A methionine caps the target's chain, ending a loop beside a sheet of mixed hydrophobic and charged residues. The target is a glycosyl hydrolase family 32 C-terminal domain-containing protein from Bacillaceae.

Target sequence: MTMDAGSEEIENSLGQYELELDFKSTDADTFGLELFESETEGLVLEFDRKAQTVCLNREKFAAAFGGEFGFVRSSSLKIDDTVKVQVFADRSIAEIFINDGEVVFTARVFPKEESNGIKLFSDGKISFSYKKHELNQGISM

Starting 63-residue minibinder: NPNMPEYRAFAVYKQGGERYLLNPPLSADQAKTEADARRVVERHLRANGVDPKKATIKVHEIQ

Computed backbone of the complex, before any changes:
Amino acid sequence: MTMDAGSEEIENSLGQYELELDFKSTDADTFGLELFESETEGLVLEFDRKAQTVCLNREKFAAAFGGEFGFVRSSSLKIDDTVKVQVFADRSIAEIFINDGEVVFTARVFPKEESNGIKLFSDGKISFSYKKHELNQGISM
Amino acid sequence: NPNMPEYRAFAVYKQGGERYLLNPPLSADQAKTEADARRVVERHLRANGVDPKKATIKVHEIQ
Repeated sequence: MTMDAGSEEIENSLGQYELELDFKSTDADTFGLELFESETEGLVLEFDRKAQTVCLNREKFAAAFGGEFGFVRSSSLKIDDTVKVQVFADRSIAEIFINDGEVVFTARVFPKEESNGIKLFSDGKISFSYKKHELNQGISM
Repeated sequence: NPNMPEYRAFAVYKQGGERYLLNPPLSADQAKTEADARRVVERHLRANGVDPKKATIKVHEIQ
């Protein structure tokens, strides 16, 4: 699949899921995805080819926590033509593995009921593929 | 946002032809080390009738 510069919602999920996403070829300098996305919220995973970094940004959830600020986490990442992303998510936690675990993020957020979108974004033309699997909830407690 | 390291563990397992995500809540006291986080998820796996050796367990530091 391909997209031009901009954004595209590719999936929705109200439950637990695994997402496998490959950015296979990109002319973009800045691209990525948002999880738990809605008009007002989104967990932003952003790749920057010029900086050779990946950032996880929770700032769109900061106001929902009574004035506590979310923050941006970043890591260096060698960005070639391809980037692999694997997400394990439930309603409040995303576990994000980049390039088979070269970088790993864990994020806790408290999304509103409608914040269930998965959206891609890019500042240039990008090729991608993805596969999403719904997961049942394991019993805990 | 805590400044101290905290660890999270979760598992994916298969049972009855279905895939499950087990992501139990972890207390700060139980998740101060990778080993503690793993033990919590292993306990929940066994409570679900799942041999931990047959699950994919991932343990990570929370940022």

All structures and outcomes here are computed, judged at the modelled interface rather than measured. Each mutant alters the incumbent, the best binder so far. Residues numbered above 63 always belong to the target, and the rest belong to the binder unless marked otherwise.

## Mutant 1

Might histidine in place of Asn48 and asparagine in place of His60 make a weaker predicted binder? Not weaker, just about equivalent. His48 trades a hydrogen bond to the target's Ile139 backbone for packing. Asn60 still touches Phe97 and Val104 and adds a hydrogen bond to Glu95. Gains and losses may cancel, and the start remains the incumbent.

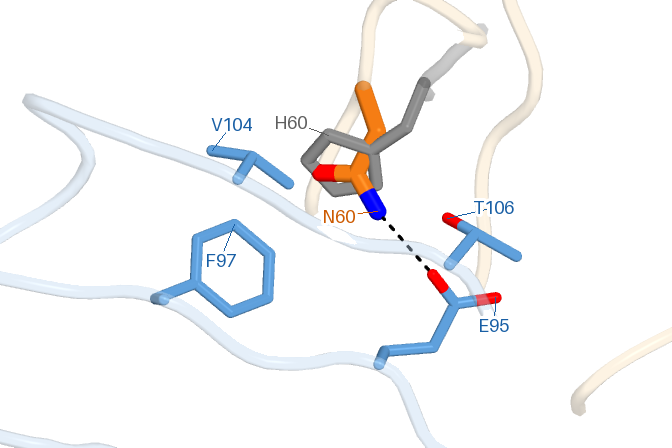
Asparagine (orange) in place of His60 (gray), with target Glu95, Phe97, Val104 and Thr106 (blue). Dashes in these pictures mark polar contacts in a single prediction; some don't hold up in repeat predictions, and the text doesn't count them.

## Mutant 2

Do leucine in place of Asn1 and aspartate in place of Glu18 do anything to predicted binding? Not really, and neither is kept. Asn1 has no lasting contact, while Glu18 hydrogen-bonds to target Asn136. Neither replacement is placed reliably, so contacts cannot explain the tie.

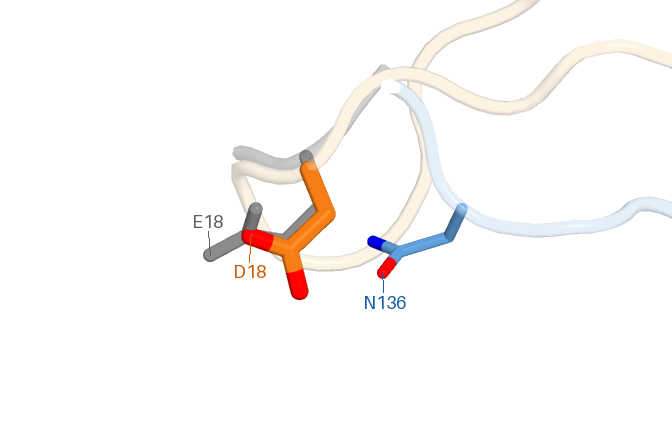
Aspartate in place of Glu18, with target Asn136.

## Mutant 3

Judge histidine in place of Leu22 with tryptophan in place of Gln63: does predicted binding drop? No, it holds about steady, and the incumbent stays. Leu22 lies against target Gly138 and Ser140, and Gln63 against Arg73, but where the new rings sit is uncertain.

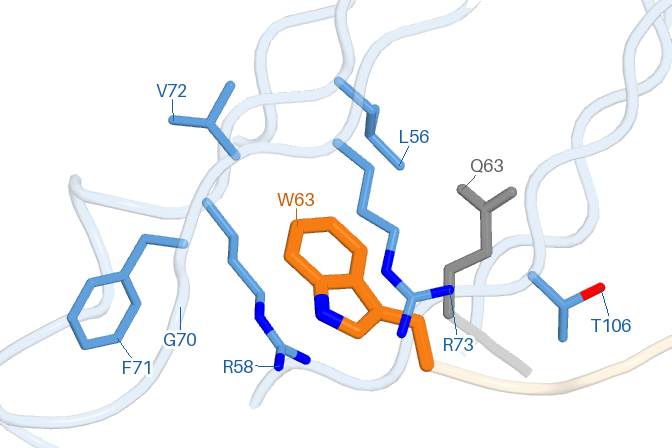
Tryptophan in place of Gln63, with target residues including Phe71, Arg73 and Thr106.

## Mutant 4

Would serine in place of Tyr13, phenylalanine in place of Tyr20 and threonine in place of Lys58 weaken predicted binding? Yes, and they are dropped. Tyr13 grazes the target's terminal loop, Tyr20 meets Asn136, and Lys58 lies across Phe88 and Phe97. Shorter side chains may sacrifice packing, but the mutant's geometry is unresolved.

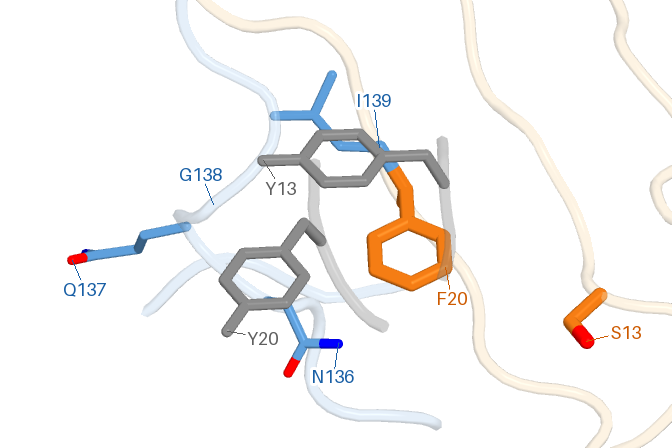
Phenylalanine in place of Tyr20 and serine in place of Tyr13, with target Asn136 through Ile139.

## Mutant 5

Do glycine in place of Glu18 and glutamine in place of Arg19 affect modelled binding at all? Hardly, so the incumbent stands. Position 18 loses its hydrogen bond to Asn136, and position 19 its salt bridge to the target's own Glu18. Gln19 preserves packing with Leu135 and backbone pairing with Asn136, which may matter more.

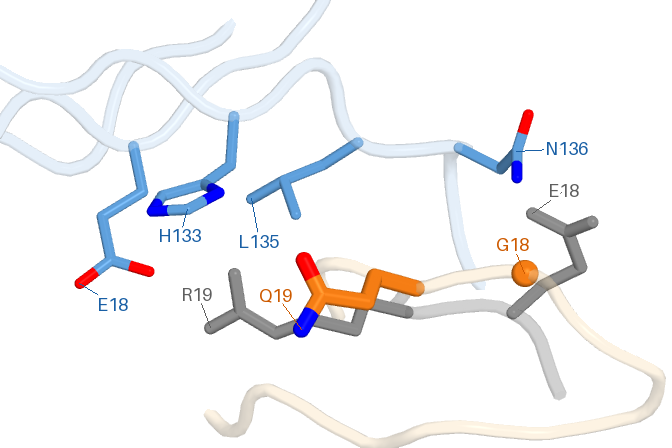
Glutamine in place of Arg19 and glycine in place of Glu18, with target Glu18, His133, Leu135 and Asn136.

## Mutant 6

Consider valine in place of Ala9, leucine in place of Phe10 and aspartate in place of Leu26: does predicted binding drop? No, it climbs, and all three carry forward. Asp26 gives a previously unengaged loop position a salt bridge to target Arg108. On the first strand, Leu10 keeps Phe88 and Glu95 but leaves Phe97. Val9 makes no steady contact, though its branched shape suits strands. No mutation can be credited alone.

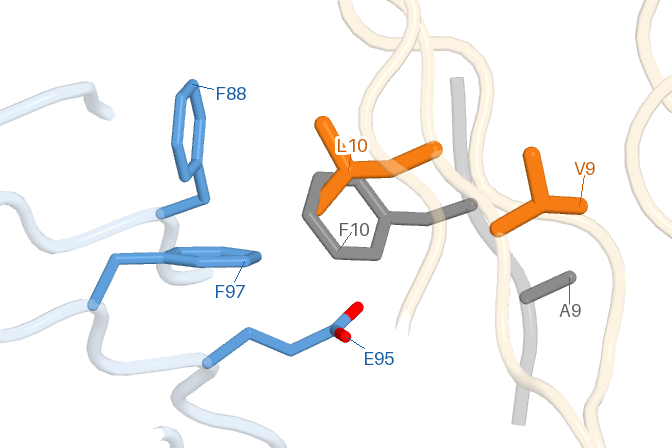
Leucine in place of Phe10 and valine in place of Ala9, with target Phe88, Glu95 and Phe97.

## Mutant 7

Might methionine in place of Leu22 and isoleucine in place of Val50 make a weaker predicted binder? Far stronger, in fact, and this becomes the incumbent. Where Leu22 meets only target Gly138, Met22 reaches Ile139 and Met141. Ile50, unlike valine, also reaches Ile139. Tyr13 and Asn23 gain hydrogen bonds to the same loop's backbone. Together, the longer side chains plausibly enclose the target's hydrophobic tail.

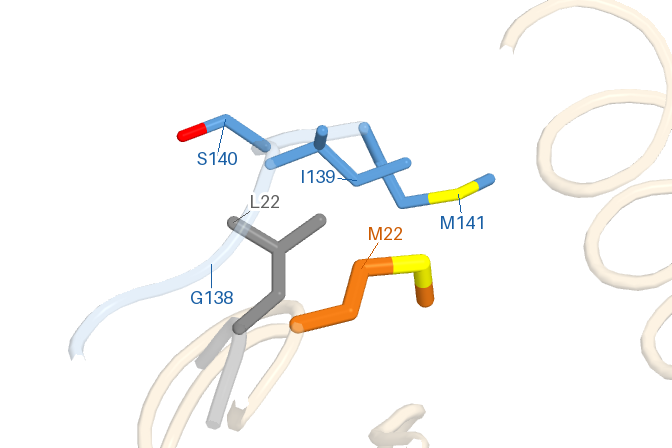
Methionine in place of Leu22, with target Gly138 through Met141.

## Mutant 8

Do lysine in place of Arg8 and phenylalanine in place of His60 change predicted binding? Yes, they weaken it greatly and are discarded. Lys8 gains a salt bridge to target Glu95 but gives up packing and hydrogen bonding with Thr106. Phe60 keeps histidine's neighbours yet cannot hydrogen-bond to Glu95. This part of the sheet may need well-placed polar partners.

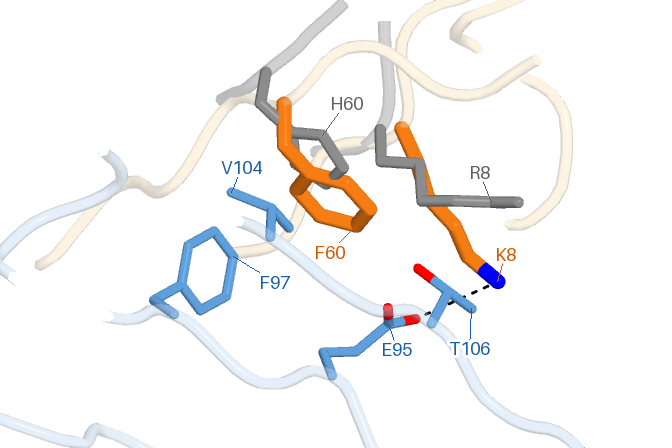
Phenylalanine in place of His60 and lysine in place of Arg8, with target Glu95, Phe97, Val104 and Thr106.

## Mutant 9

Judge serine in place of both Val9 and Glu18: does computed binding drop? Yes, steeply, so the incumbent stays. Ser18 loses the hydrogen bond to target Asn136, and Ser9 a faint touch on Met141. Since mutant 5 tolerates losing that bond, a polar residue at 9 may be unsettling the binder's fold, though this is not isolated.

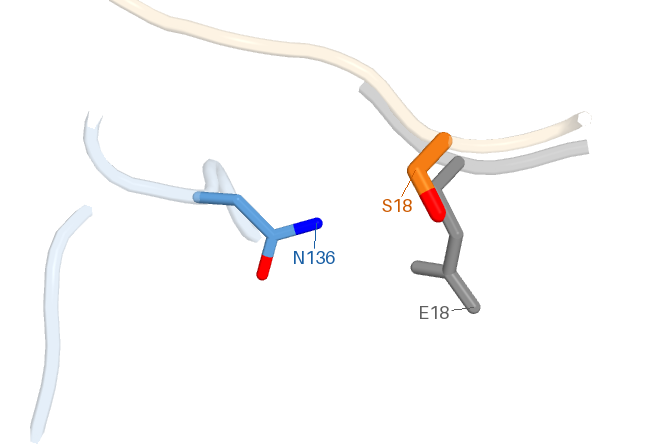
Serine in place of Glu18, with target Asn136.

## Mutant 10

Would valine in place of Tyr20 and alanine in place of Met22 give a weaker predicted binder? Yes, far weaker, and both are rejected. Tyr20 covers target Asn136 and Gly138, and Met22 covers Ile139 and Met141. Smaller residues probably leave the tail exposed, although their modelled positions are unreliable.

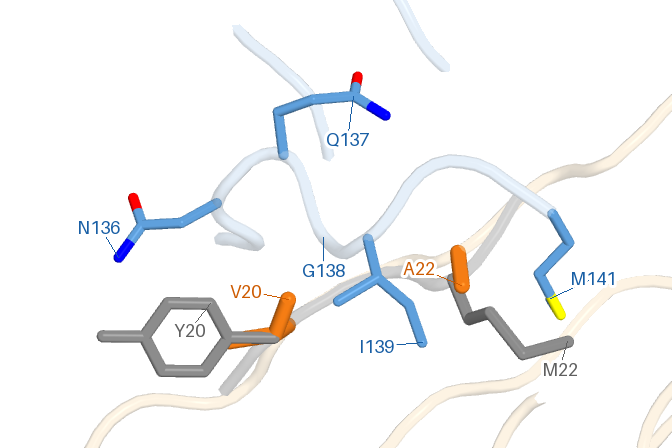
Valine in place of Tyr20 and alanine in place of Met22, with target Asn136, Gly138, Ile139 and Met141.

## Mutant 11

Do serine in place of Arg19 and phenylalanine in place of Val40 matter to predicted binding? Yes, it weakens sharply, and neither is kept. Ser19 retains backbone pairing with target Asn136 but loses His133 and, unlike the earlier glutamine, Leu135. Phe40, on the helix, finds no steady target partner. Its bulk might disturb the surroundings of Met141, which Asn23 no longer holds.

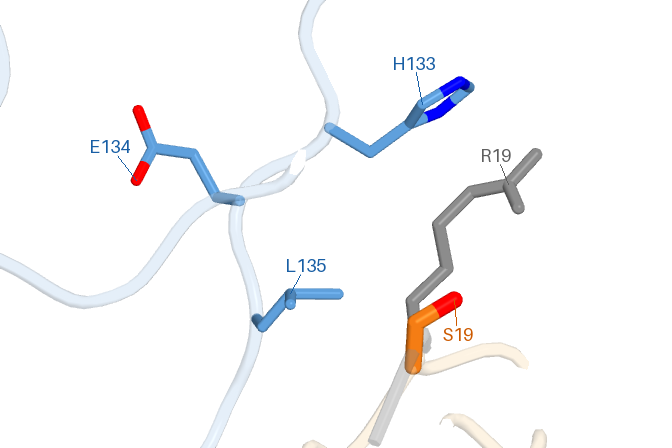
Serine in place of Arg19, with target His133, Glu134 and Leu135.

## Mutant 12

Take phenylalanine in place of Tyr13 with lysine in place of Arg19: does expected binding fall? Yes, a long way, leaving the incumbent unchanged. Phenylalanine lacks the hydroxyl for bonding to target Ile139's backbone, and lysine may not reproduce arginine's bond to His133. With neither placed confidently, this explanation is tentative.

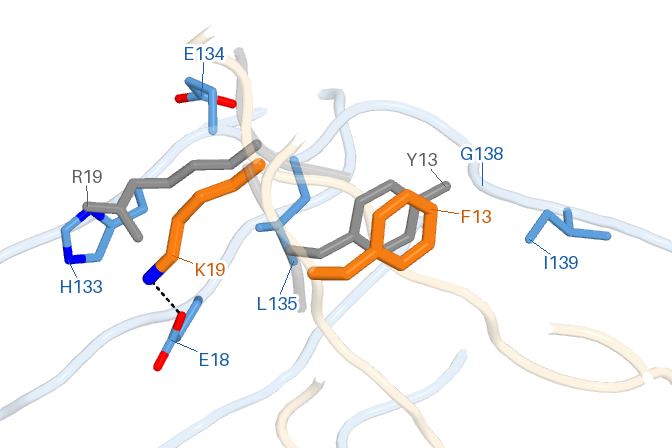
Lysine in place of Arg19 and phenylalanine in place of Tyr13, with target His133, Leu135, Gly138 and Ile139.

## Mutant 13

Might serine in place of Asn23 and valine in place of Asp29 weaken predicted binding? They strengthen it, in fact, and both are kept. Ser23 maintains backbone pairing with target Ile139 while shedding asparagine's contacts with Met141. Val29, like aspartate, only brushes Met141. Removing a charge near that methionine may help, but the contacts offer no clear explanation.

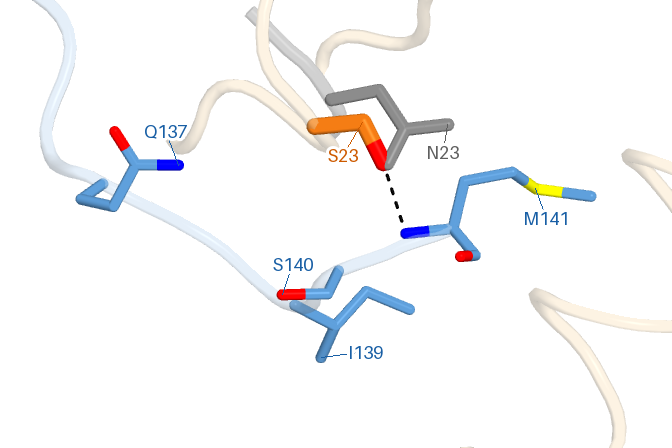
Serine in place of Asn23, with target Gln137, Ile139, Ser140 and Met141.

## Mutant 14

Do phenylalanine in place of Tyr7 and lysine in place of Ala28 do anything to modelled binding? Yes, they strengthen it and join the incumbent. Neither strand position has a lasting target contact before or after, so the effect is presumably indirect.

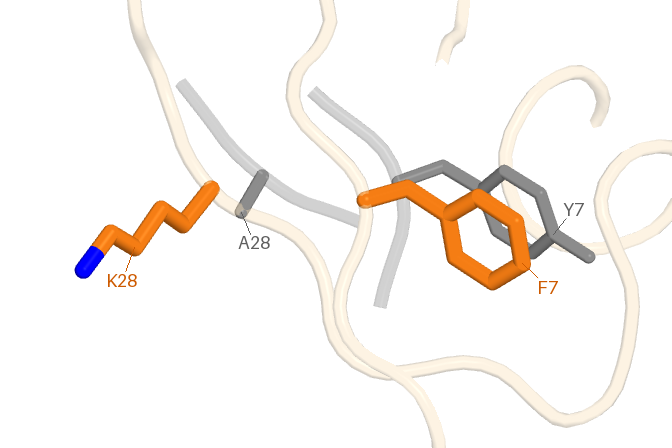
Phenylalanine in place of Tyr7 and lysine in place of Ala28, with no target residue near enough to draw.

## Mutant 15

Judge alanine in place of Leu10 with phenylalanine in place of Leu21: does predicted binding drop? Yes, heavily, and the pair is dropped. Ala10 loses all of leucine's packing with target Phe88, Glu95 and Phe97. Phe21 keeps Leu135 and its backbone pairing, exchanging target Gln16 for Phe88. A hollow at position 10 seems likely, though the larger ring at 21 may contribute.

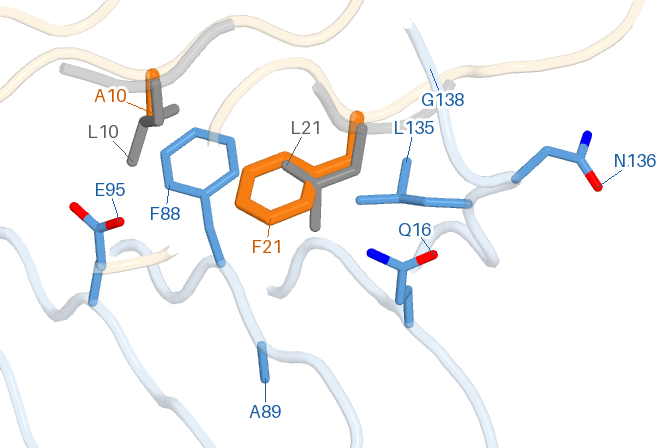
Phenylalanine in place of Leu21 and alanine in place of Leu10, with target Gln16, Phe88, Glu95 and Leu135.

## Mutant 16

Would glutamate in place of Asp26 and asparagine in place of Lys58 make a weaker predicted binder? Yes, much weaker, so the incumbent stands. Asp26 by now rests against target Ile93, a contact glutamate loses despite its matching charge. Asn58 still meets Phe88 and Phe97 but lacks lysine's hydrogen bond to Gln86. Side-chain length may matter at either position.

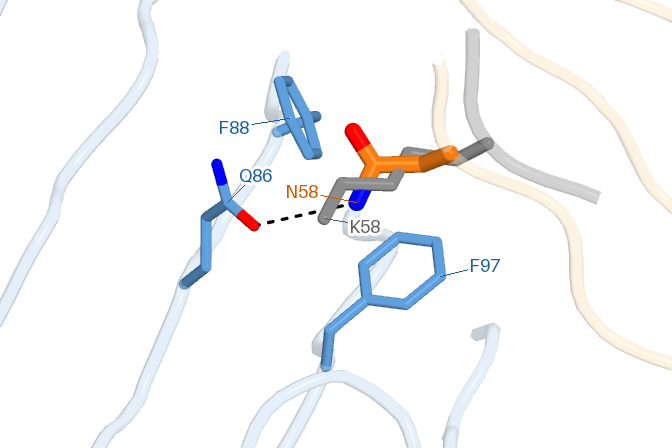
Asparagine in place of Lys58, with target Gln86, Phe88 and Phe97.

## Mutant 17

Do methionine in place of Tyr13, lysine in place of Tyr20 and valine in place of His44 alter predicted binding? Yes, they weaken it severely and are rejected. All three original residues press against the target's tail, with Tyr13 and His44 hydrogen-bonding to the backbone of Ile139 and Ser140, respectively. Those bonds are probably lost, though the new arrangement is uncertain.

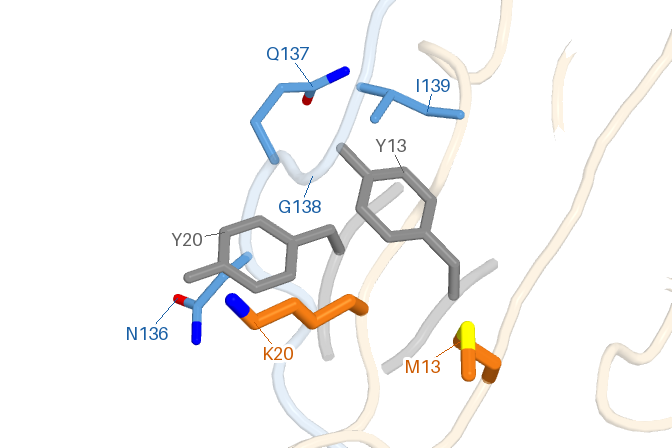
Lysine in place of Tyr20 and methionine in place of Tyr13, with target Asn136 through Ile139.

## The resulting design

Mutant 14 is the best overall, also carrying the mutations of mutants 6, 7 and 13. Its predicted binding is far better than the start's, and its interface is modelled confidently.

Final sequence: NPNMPEFRVLAVYKQGGERYLMSPPDSKVQAKTEADARRVVERHLRANGIDPKKATIKVHEIQ

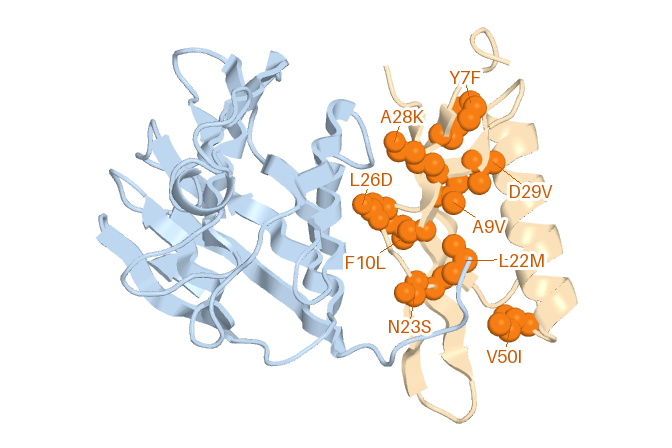
The final complex, with the target pale blue, the binder pale orange and side chains differing from the start as orange spheres.

## What this target wants

The predictions favor a binder that pairs its backbone with the target's tail, through positions 19, 21 and 23, and surrounds that tail with side chains. Hydrophobic Met22 and Ile50 meet Ile139, aromatic Tyr20 covers Asn136 and Gly138, and Tyr13 and His44 combine packing with hydrogen bonds. A long residue at 19 reaches Leu135, while a small one suffices at 23.

On the target's sheet, they favor a substantial hydrophobic residue at 10 against Phe88, bordered by polar residues that also pack: Arg8 at Thr106, Asp26 at Ile93, Lys58 at Gln86 and His60 at Glu95.

They disfavor trimming positions 10, 19, 20 or 22 to small residues and removing hydrogen-bonding groups at 13, 44 or 60. Even charge-preserving swaps at 8, 19 and 26 accompany large predicted losses. Because every mutant combines mutations, each of these preferences remains an inference.